Shaping a minibinder against MutT4

On MutT4, a putative mutator protein from Eubacteriales, the binder covers a stretch of strands rich in aromatic side chains, along with the neighboring loops and the start of a helix. The binder is a small helical protein of 84 residues. All structures here are models, and the effects on binding are estimates that no experiment has tested.

The target sequence is: MKRIYPTRPIVAASPMVLWSGKVLLVRRRLEPSSGMWSFPGGVIELGETARDTAAREAFEECGIKIKVCELLGNVDSIFHDEKNQVMFHYVILVFRSEYLSGDIHNCDEHEETRWMPLSATGNYKLTRTASLALNWCGAISS

The starting binder is: GKMTKEDFFRRLLEMVENPDSPITYEDVEKLTEELAKSNPDLLPDKKSREAFIDAFMNIIEIIELSPEYAEEIIRALMRKYLKN

Computed backbone of the complex, before any changes:
Amino acid sequence: MKRIYPTRPIVAASPMVLWSGKVLLVRRRLEPSSGMWSFPGGVIELGETARDTAAREAFEECGIKIKVCELLGNVDSIFHDEKNQVMFHYVILVFRSEYLSGDIHNCDEHEETRWMPLSATGNYKLTRTASLALNWCGAISS
Amino acid sequence: GKMTKEDFFRRLLEMVENPDSPITYEDVEKLTEELAKSNPDLLPDKKSREAFIDAFMNIIEIIELSPEYAEEIIRALMRKYLKN
């Protein structure tokens, strides 16, 4: 699938996985990668439901099984170049999810996975998607 | 010293490549203001500087999703927002 100047939006799914007052976050350390923390997730494969993608990515990236619950919302990540052509277009669906089993581990030496206390997330560099989704849940708990 | 466009590019790239500290609006704002002081025509007013900063903050996640294009993305952002 072509990610730069795509012919259509690229759709992805991510679980916001909650456990014991913590949220599951990952970051990539690929050059020239940034160290922003995000939810596990990935592009929806043909024939897969978005919920299947969220569950699959949590297992593949982090080694855990989850219960995928309600859709919290979506984030549109779109970048137009200087000629006003769409250079990137992602649609990211975020599902509230619950930890079921498994020990977290990194599938790649260039990744880091962490259970981060919800109270501490403001101290970390979060992707826009993670930041927005955590705010959606913060509004619920107030 | 005076900050060039290439210096600014390198500083932005270093920010996105640093795994251990958050990129904040304030950090990008300070760097953008430094460029503007050295190059008044590129970012002539507060509105143009805020537009660049907002755009940069919004592309960080795209860089995370497509890290192999980080340099190309940052250069495209600079071509779009820095005037001559």
């Amino acid at each position: 699938m072509k990610r730069i100047y795509p012919t259509r939006p690229i759709v992805a799914a991510s679980p916001m996985v909650l456990w014991s007052g913590k949220v599951l976050l990952v970051r990539r350390r690929l050059e020239p990668s940034s160290g922003m923390w995000s939810f596990p997730g990935g592009v929806i494969e043909l024939g897969e439901t978005a919920r299947d993608t969220a569950a699959r990515e949590a297992f593949e990236e982090c080694g855990i099984k989850i219960k995928v619950c309600e859709l919290l919302g979506n984030v549109d990540s779109i970048f137009h170049d200087e000629k006003n052509q769409v250079m990137f277009h992602y649609v990211i669906l975020v599902f509230r999810s619950e930890y079921l089993s498994g020990d977290i581990h990194n599938c790649d030496e260039h990744e880091e996975t962490r259970w981060m206390p919800l109270s501490a997330t403001g101290n970390y560099k979060l992707t826009r998607t993670a930041s927005l989704a955590l705010n959606w849940c913060g509004a619920i708990s107030s | 010293g005076k900050m060039t466009k290439e210096d600014f590019f390198r500083r932005l790239l270093e920010m996105v490549e640093n795994p251990d500290s958050p990129i904040t609006y304030e950090d990008v704002e300070k760097l953008t203001e430094e460029l503007a002081k050295s190059n008044p025509d590129l970012l002539p007013d507060k509105k143009s500087r805020e537009a660049f900063i907002d755009a940069f903050m919004n592309i960080i996640e795209i860089i995370e999703l497509s890290p192999e294009y980080a340099e190309e993305i940052i250069r495209a952002l600079m071509r779009k927002y820095l005037k001559n």

Each trial alters the baseline, meaning the best design so far, and is compared with it.

What does Ala55→Asp do in the binder's third helix? It is predicted to be helpful. Alanine has no steady contact with the target, while aspartate reaches the target's Phe79. Nearby, binder Asn58 gains a hydrogen bond to the backbone of target Ile78, and binder Ile73 picks up target Phe79 and Met87. The benefit may come from this whole patch settling together. Asp55 joins the baseline.

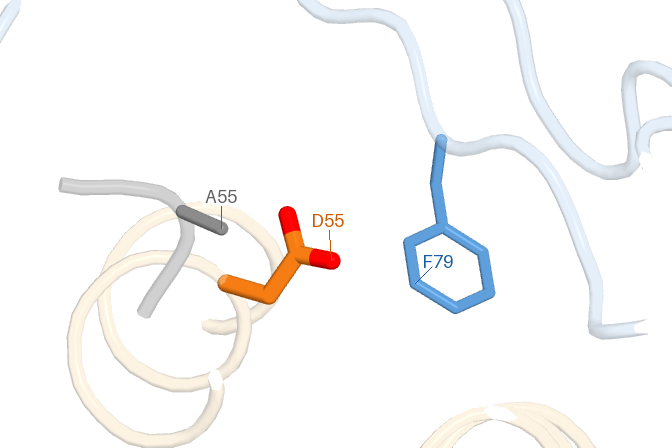
Ala55→Asp beside target Phe79, with the old side chain in gray, the new one in orange and target residues in blue. Only one of the repeated predictions is pictured each time, with dashes for its possible hydrogen bonds; the description keeps to bonds found in a majority of the models.

How does Ser66→Asn fare in the loop after that helix? The modelled interaction gets stronger. Serine offers a hydrogen bond to the target's Tyr90. Asparagine keeps it and also lies against the rings of target Phe88 and Tyr90, so its larger amide seems to fill the site better. This change is kept too.

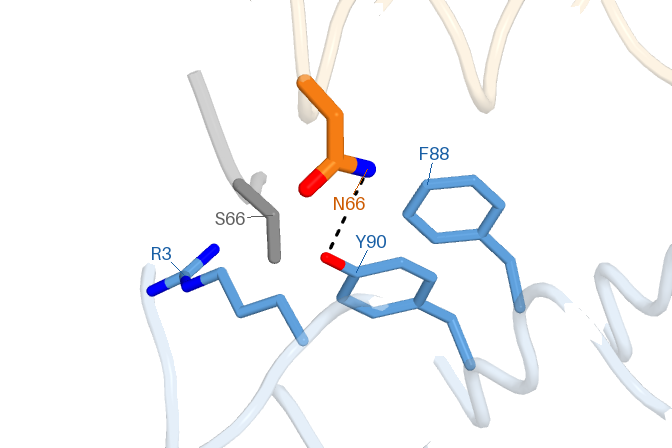
Ser66→Asn with target Arg3, Phe88 and Tyr90.

What about Leu65→Met, at the end of the third helix? The calculation shows essentially no difference. Leucine rests on target Tyr90, and the longer, flexible methionine reaches Ile92 as well. Binder Ile62 loses touch with target Ile78, however, which may offset the extra contact. The baseline stays as it is.

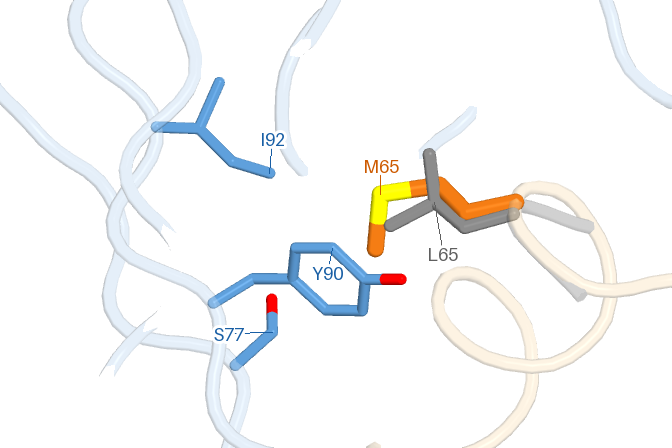
Leu65→Met with target Ser77, Tyr90 and Ile92.

What follows from reversing a charge with Glu64→Lys, one position earlier? The result is a large predicted loss. Glutamate forms a salt bridge with target Arg28, hydrogen bonds to the backbone of Met36 and sits against Gly35 and Met36. Lysine only grazes the target. Its positive charge can neither pair with arginine nor accept a hydrogen bond, which likely explains the drop.

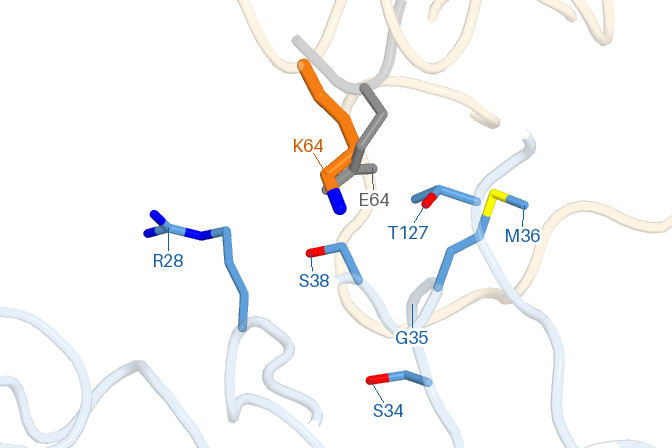
Glu64→Lys with target residues including Arg28, Gly35 and Met36.

How does the loop respond to Asn66→Asp? The change is strongly disfavored by the calculation. Aspartate keeps the hydrogen bond to target Tyr90 and gains a salt bridge with Arg3, but it gives up packing against Phe88 and Tyr90. Binder Ile62 also comes away from target Ser77 and Ile78. A neutral side chain probably suits this aromatic surface better, even with a salt bridge on offer.

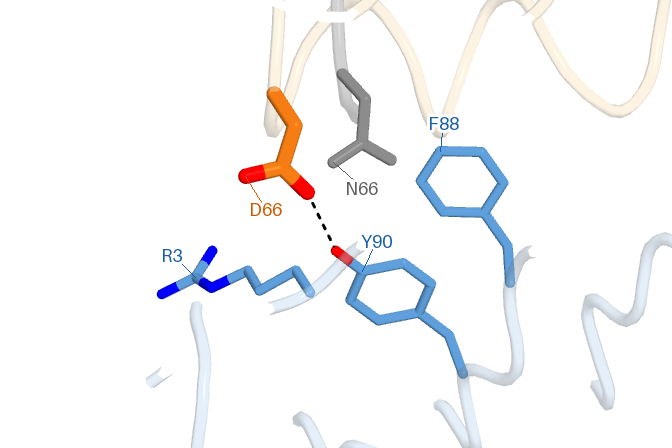
Asn66→Asp with target Arg3, Phe88 and Tyr90.

What happens when Ile23→Leu, in the loop after the first helix, is paired with Leu65→Met? Together they give a predicted gain. Met65 again spans target Tyr90 and Ile92. Leu23 gives up isoleucine's contact with target Lys125 and just brushes Ser34, while binder Val16 and Glu17 form backbone-to-backbone hydrogen bonds with target Ser34 and Ser33. Since Met65 alone was neutral, the gain points to Leu23 or to the combination, perhaps through a better fit between the two backbones. Both changes enter the baseline.

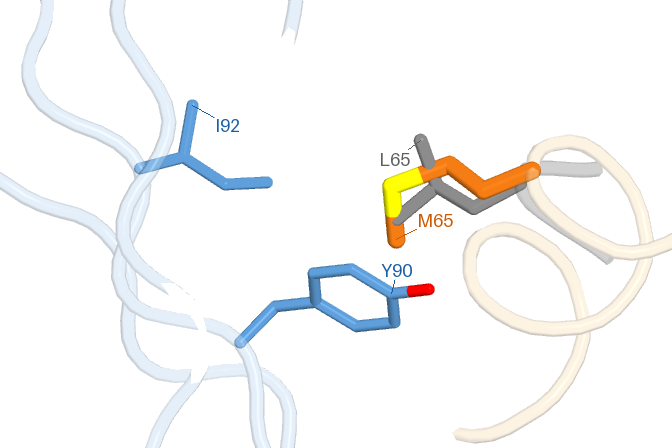
Leu65→Met, one of the paired changes, with target Tyr90 and Ile92.

Does lengthening a side chain with Asp55→Glu matter? It is predicted to be harmless, but no improvement. Glutamate rests on target Phe79 as aspartate does, although binder Asn58 loses its hydrogen bond to target Ile78. Either acid appears to serve, and Asp55 stays.

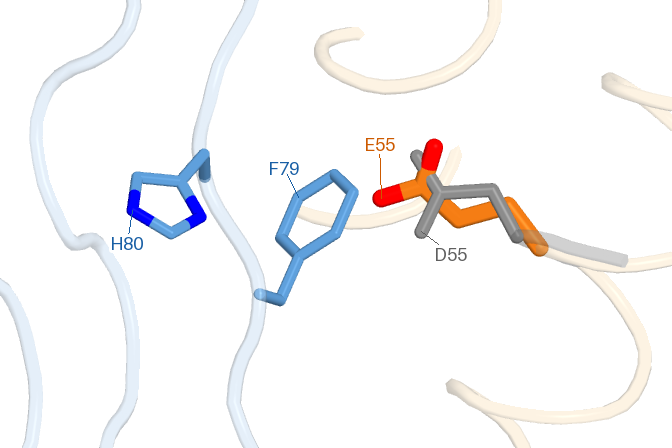
Asp55→Glu with target Phe79 and His80.

What do Asp55→Ile and, in the fourth helix, Ile73→Leu do together? The modelled interaction gets much weaker. Ile55 has no steady hold on target Phe79, while Leu73 keeps isoleucine's partners, Phe79 and Phe88. The whole binder shifts on the target, and its backbone bonds to Ser33 and Ser34 are lost. Neither change is tested alone, so the responsibility cannot be assigned.

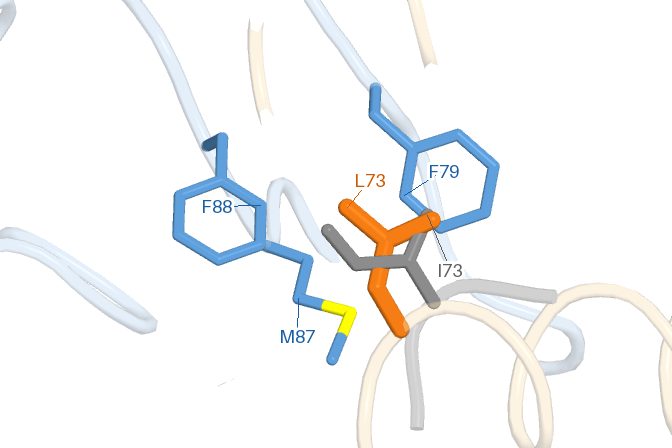
Ile73→Leu, one of the paired changes, with target Phe79, Met87 and Phe88.

What is the effect of Arg79→Leu in the binder's fourth helix? The prediction hardly moves, so the baseline is retained. Arginine both touches target Glu82 and forms a salt bridge with it, whereas leucine only touches it. That charge pair seems to contribute little, as is common where water competes for the charges.

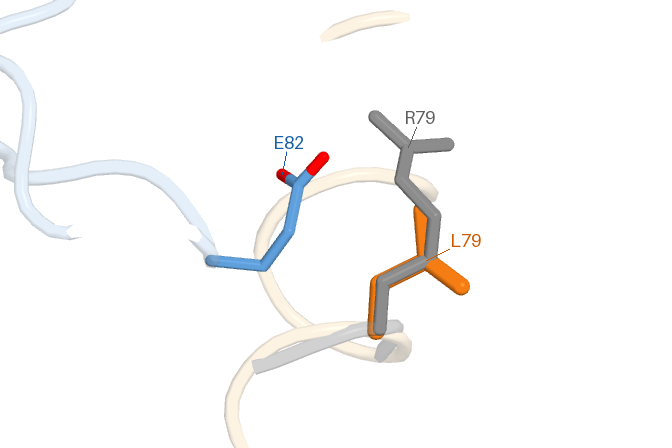
Arg79→Leu beside target Glu82.

How does the binder take Glu61→Arg, in its third helix, along with Arg79→Ala? The pair is predicted to be very harmful. Glu61 hydrogen bonds to target Thr127 and Thr129, including the backbone of Thr129 near the start of a helix, a natural place for a negative charge. Arg61 loses these bonds and brings its positive charge close to target Arg128. Ala79 still touches Glu82, without the salt bridge. As that bridge was dispensable in the previous trial, position 61 is the likelier cause, though this trial cannot separate them.

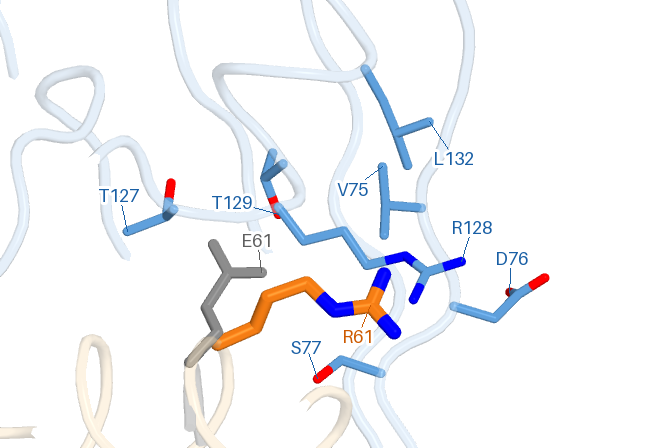
Glu61→Arg, one of the paired changes, with target residues including Val75, Thr127, Arg128 and Thr129.

What comes of Glu17→Tyr in the first helix, combined with Pro19→Leu in the following loop? There is a predicted loss. Tyr17 adds target Leu30 to the existing Pro32 contact. Proline's backbone bond to target Lys125 gives way to leucine packing along Ser34, Gly35, Met36 and Lys125. Meanwhile, binder Val16 and Ser21 lose backbone hydrogen bonds to target Ser34 and Lys125. The shape of this stretch may matter more than added packing, but either change could be responsible.

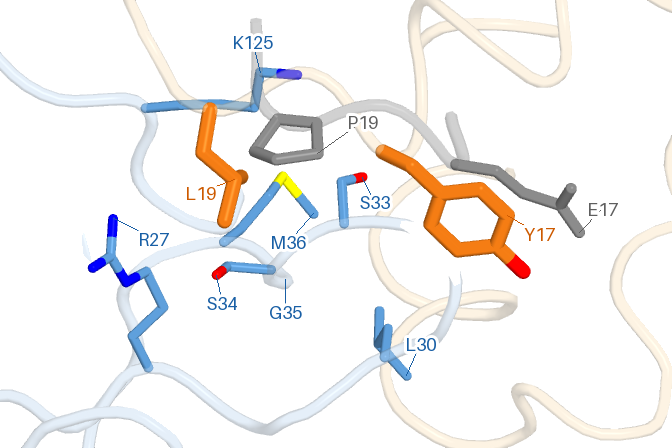
Glu17→Tyr and Pro19→Leu with target residues including Leu30, Ser33, Ser34 and Lys125.

What does trimming the fourth helix with Leu77→Ala do? The calculation disfavors it heavily. Alanine still touches target Phe79, but offers far less hydrophobic surface than leucine. The distant backbone bonds to target Ser33 and Ser34 also disappear, suggesting that leucine's bulk helps seat the binder as a whole.

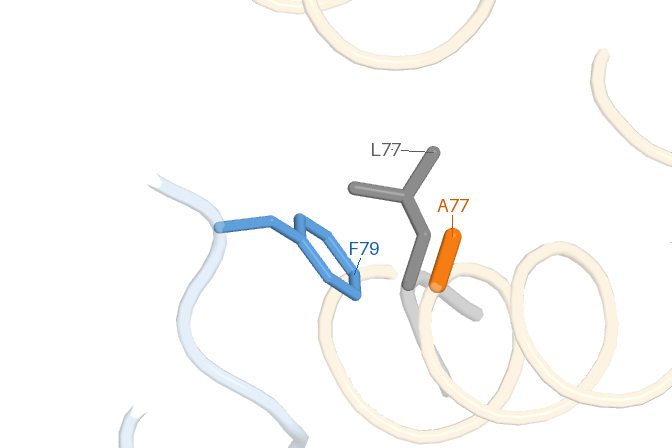
Leu77→Ala beside target Phe79.

And what of Leu77→Val, a side chain of intermediate size? The modelled interaction weakens, though less than with alanine. Valine keeps contact with target Phe79, but binder Ile73 loses it. Across the three side chains, the prediction worsens as size falls, consistent with a space that leucine fills best.

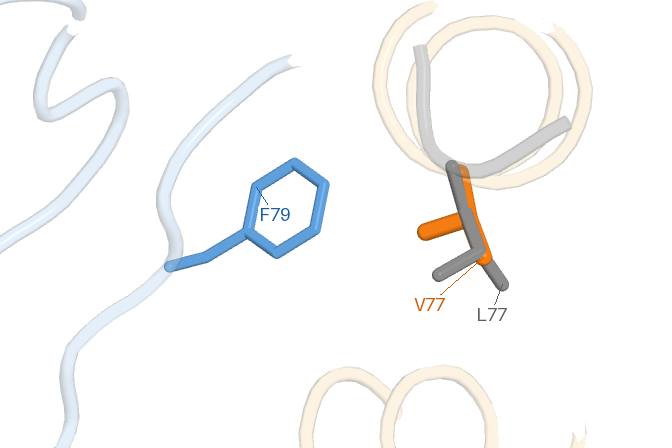
Leu77→Val beside target Phe79.

What if Glu61→Asp keeps the charge and shortens the side chain? This is predicted to be harmful. Aspartate still hydrogen bonds to target Thr129 and adds a bond to the backbone of Arg128, but loses the one to Thr127. The backbone pairing with target Ser33 and Ser34 also rearranges. Reach appears to count here as well as charge.

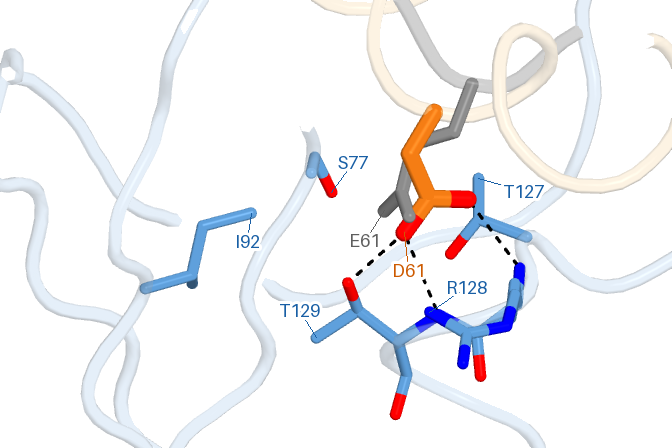
Glu61→Asp with target residues including Thr127, Arg128 and Thr129.

How does Ile59→Met play out in the third helix? It brings a predicted loss. Both side chains lie against target Phe79, but with methionine, binder Asn58 loses its bond to target Ile78 and binder Ile73 leaves Phe79. The stiffer, branched isoleucine may hold this cluster together better.

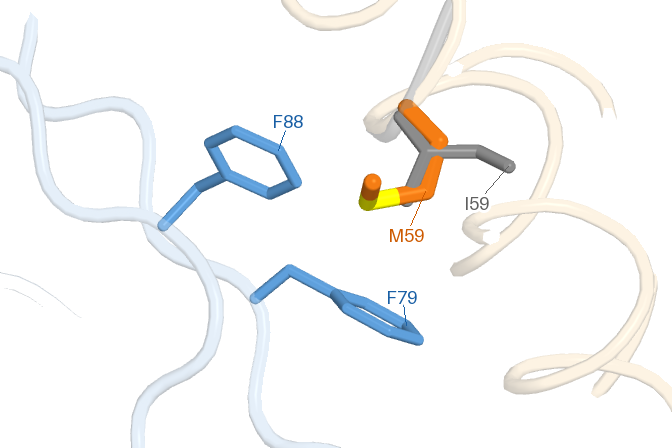
Ile59→Met with target Phe79 and Phe88.

What happens with two new acids, Pro19→Glu and Arg79→Glu? The calculation disfavors the pair. Glu19 forms a salt bridge with target Arg27 and touches Gly35, but proline's backbone bond to Lys125 is gone, as is binder Glu17's to target Ser33. Glu79 sits against target Glu82, putting an acid where there was an opposite charge. A looser loop, charge repulsion or both could explain the result.

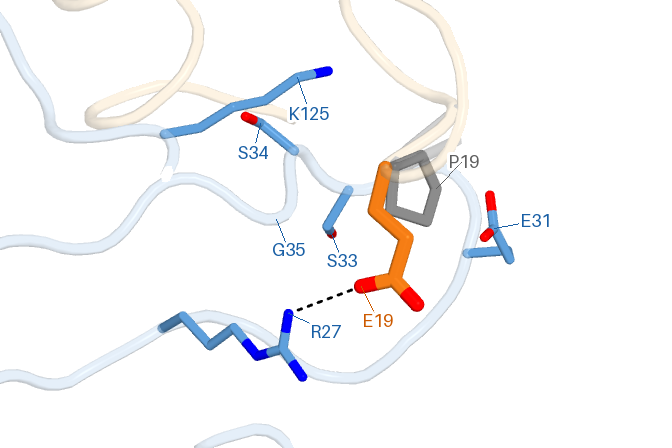
Pro19→Glu, one of the paired changes, with target residues including Arg27, Gly35 and Lys125.

What does an aromatic ring do in the loop, with Leu23→Tyr? The predicted interaction is about the same. Where leucine only skims target Ser34, tyrosine lies against Met36 and Lys125. The contacts do not explain why this brings no gain, and Leu23 stays.

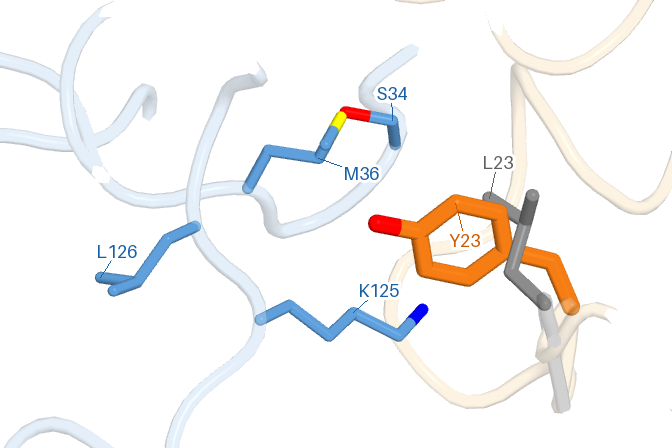
Leu23→Tyr with target residues including Ser34, Met36 and Lys125.

The best design overall carries Ile23→Leu, Ala55→Asp, Leu65→Met and Ser66→Asn. It is predicted to bind far better than the starting binder, and its interface is modelled with confidence.

Its sequence is: GKMTKEDFFRRLLEMVENPDSPLTYEDVEKLTEELAKSNPDLLPDKKSREAFIDDFMNIIEIIEMNPEYAEEIIRALMRKYLKN

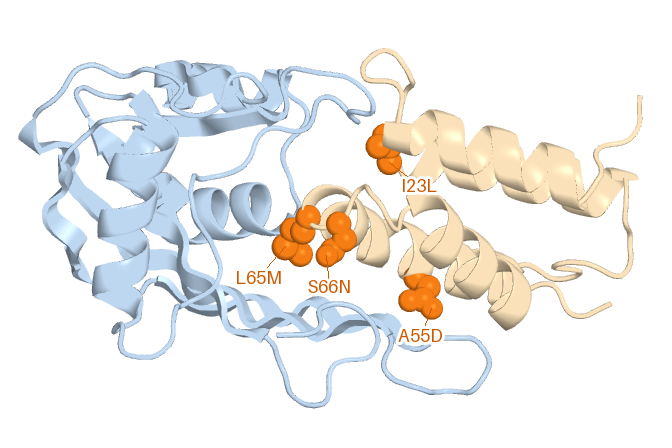
The final complex, with the target in pale blue, the binder in pale orange and the side chains that differ from the start as orange spheres.

The predictions favor a binder that covers the target's aromatic patch with closely fitting side chains. Around target Phe79, that means binder Ile59, Ile73 and a full-sized Leu77, with aspartate or glutamate at 55. Against target Phe88 and Tyr90, they favor a neutral asparagine at binder position 66, next to a hydrophobic residue at 65. Binder position 61 does best with glutamate reaching target Thr127 and Thr129, and position 64 with glutamate facing the loop around target Ser34.

They also favor preserving the backbone hydrogen bonds from binder residues 16 to 21 to target Ser33, Ser34 and Lys125, with Pro19 in place and leucine or tyrosine at 23. Binder position 79 can do without its salt bridge. The things to avoid are a positive charge at 64 and probably at 61, a shorter acid at 61, aspartate at 66, methionine at 59, and anything smaller than leucine at 77.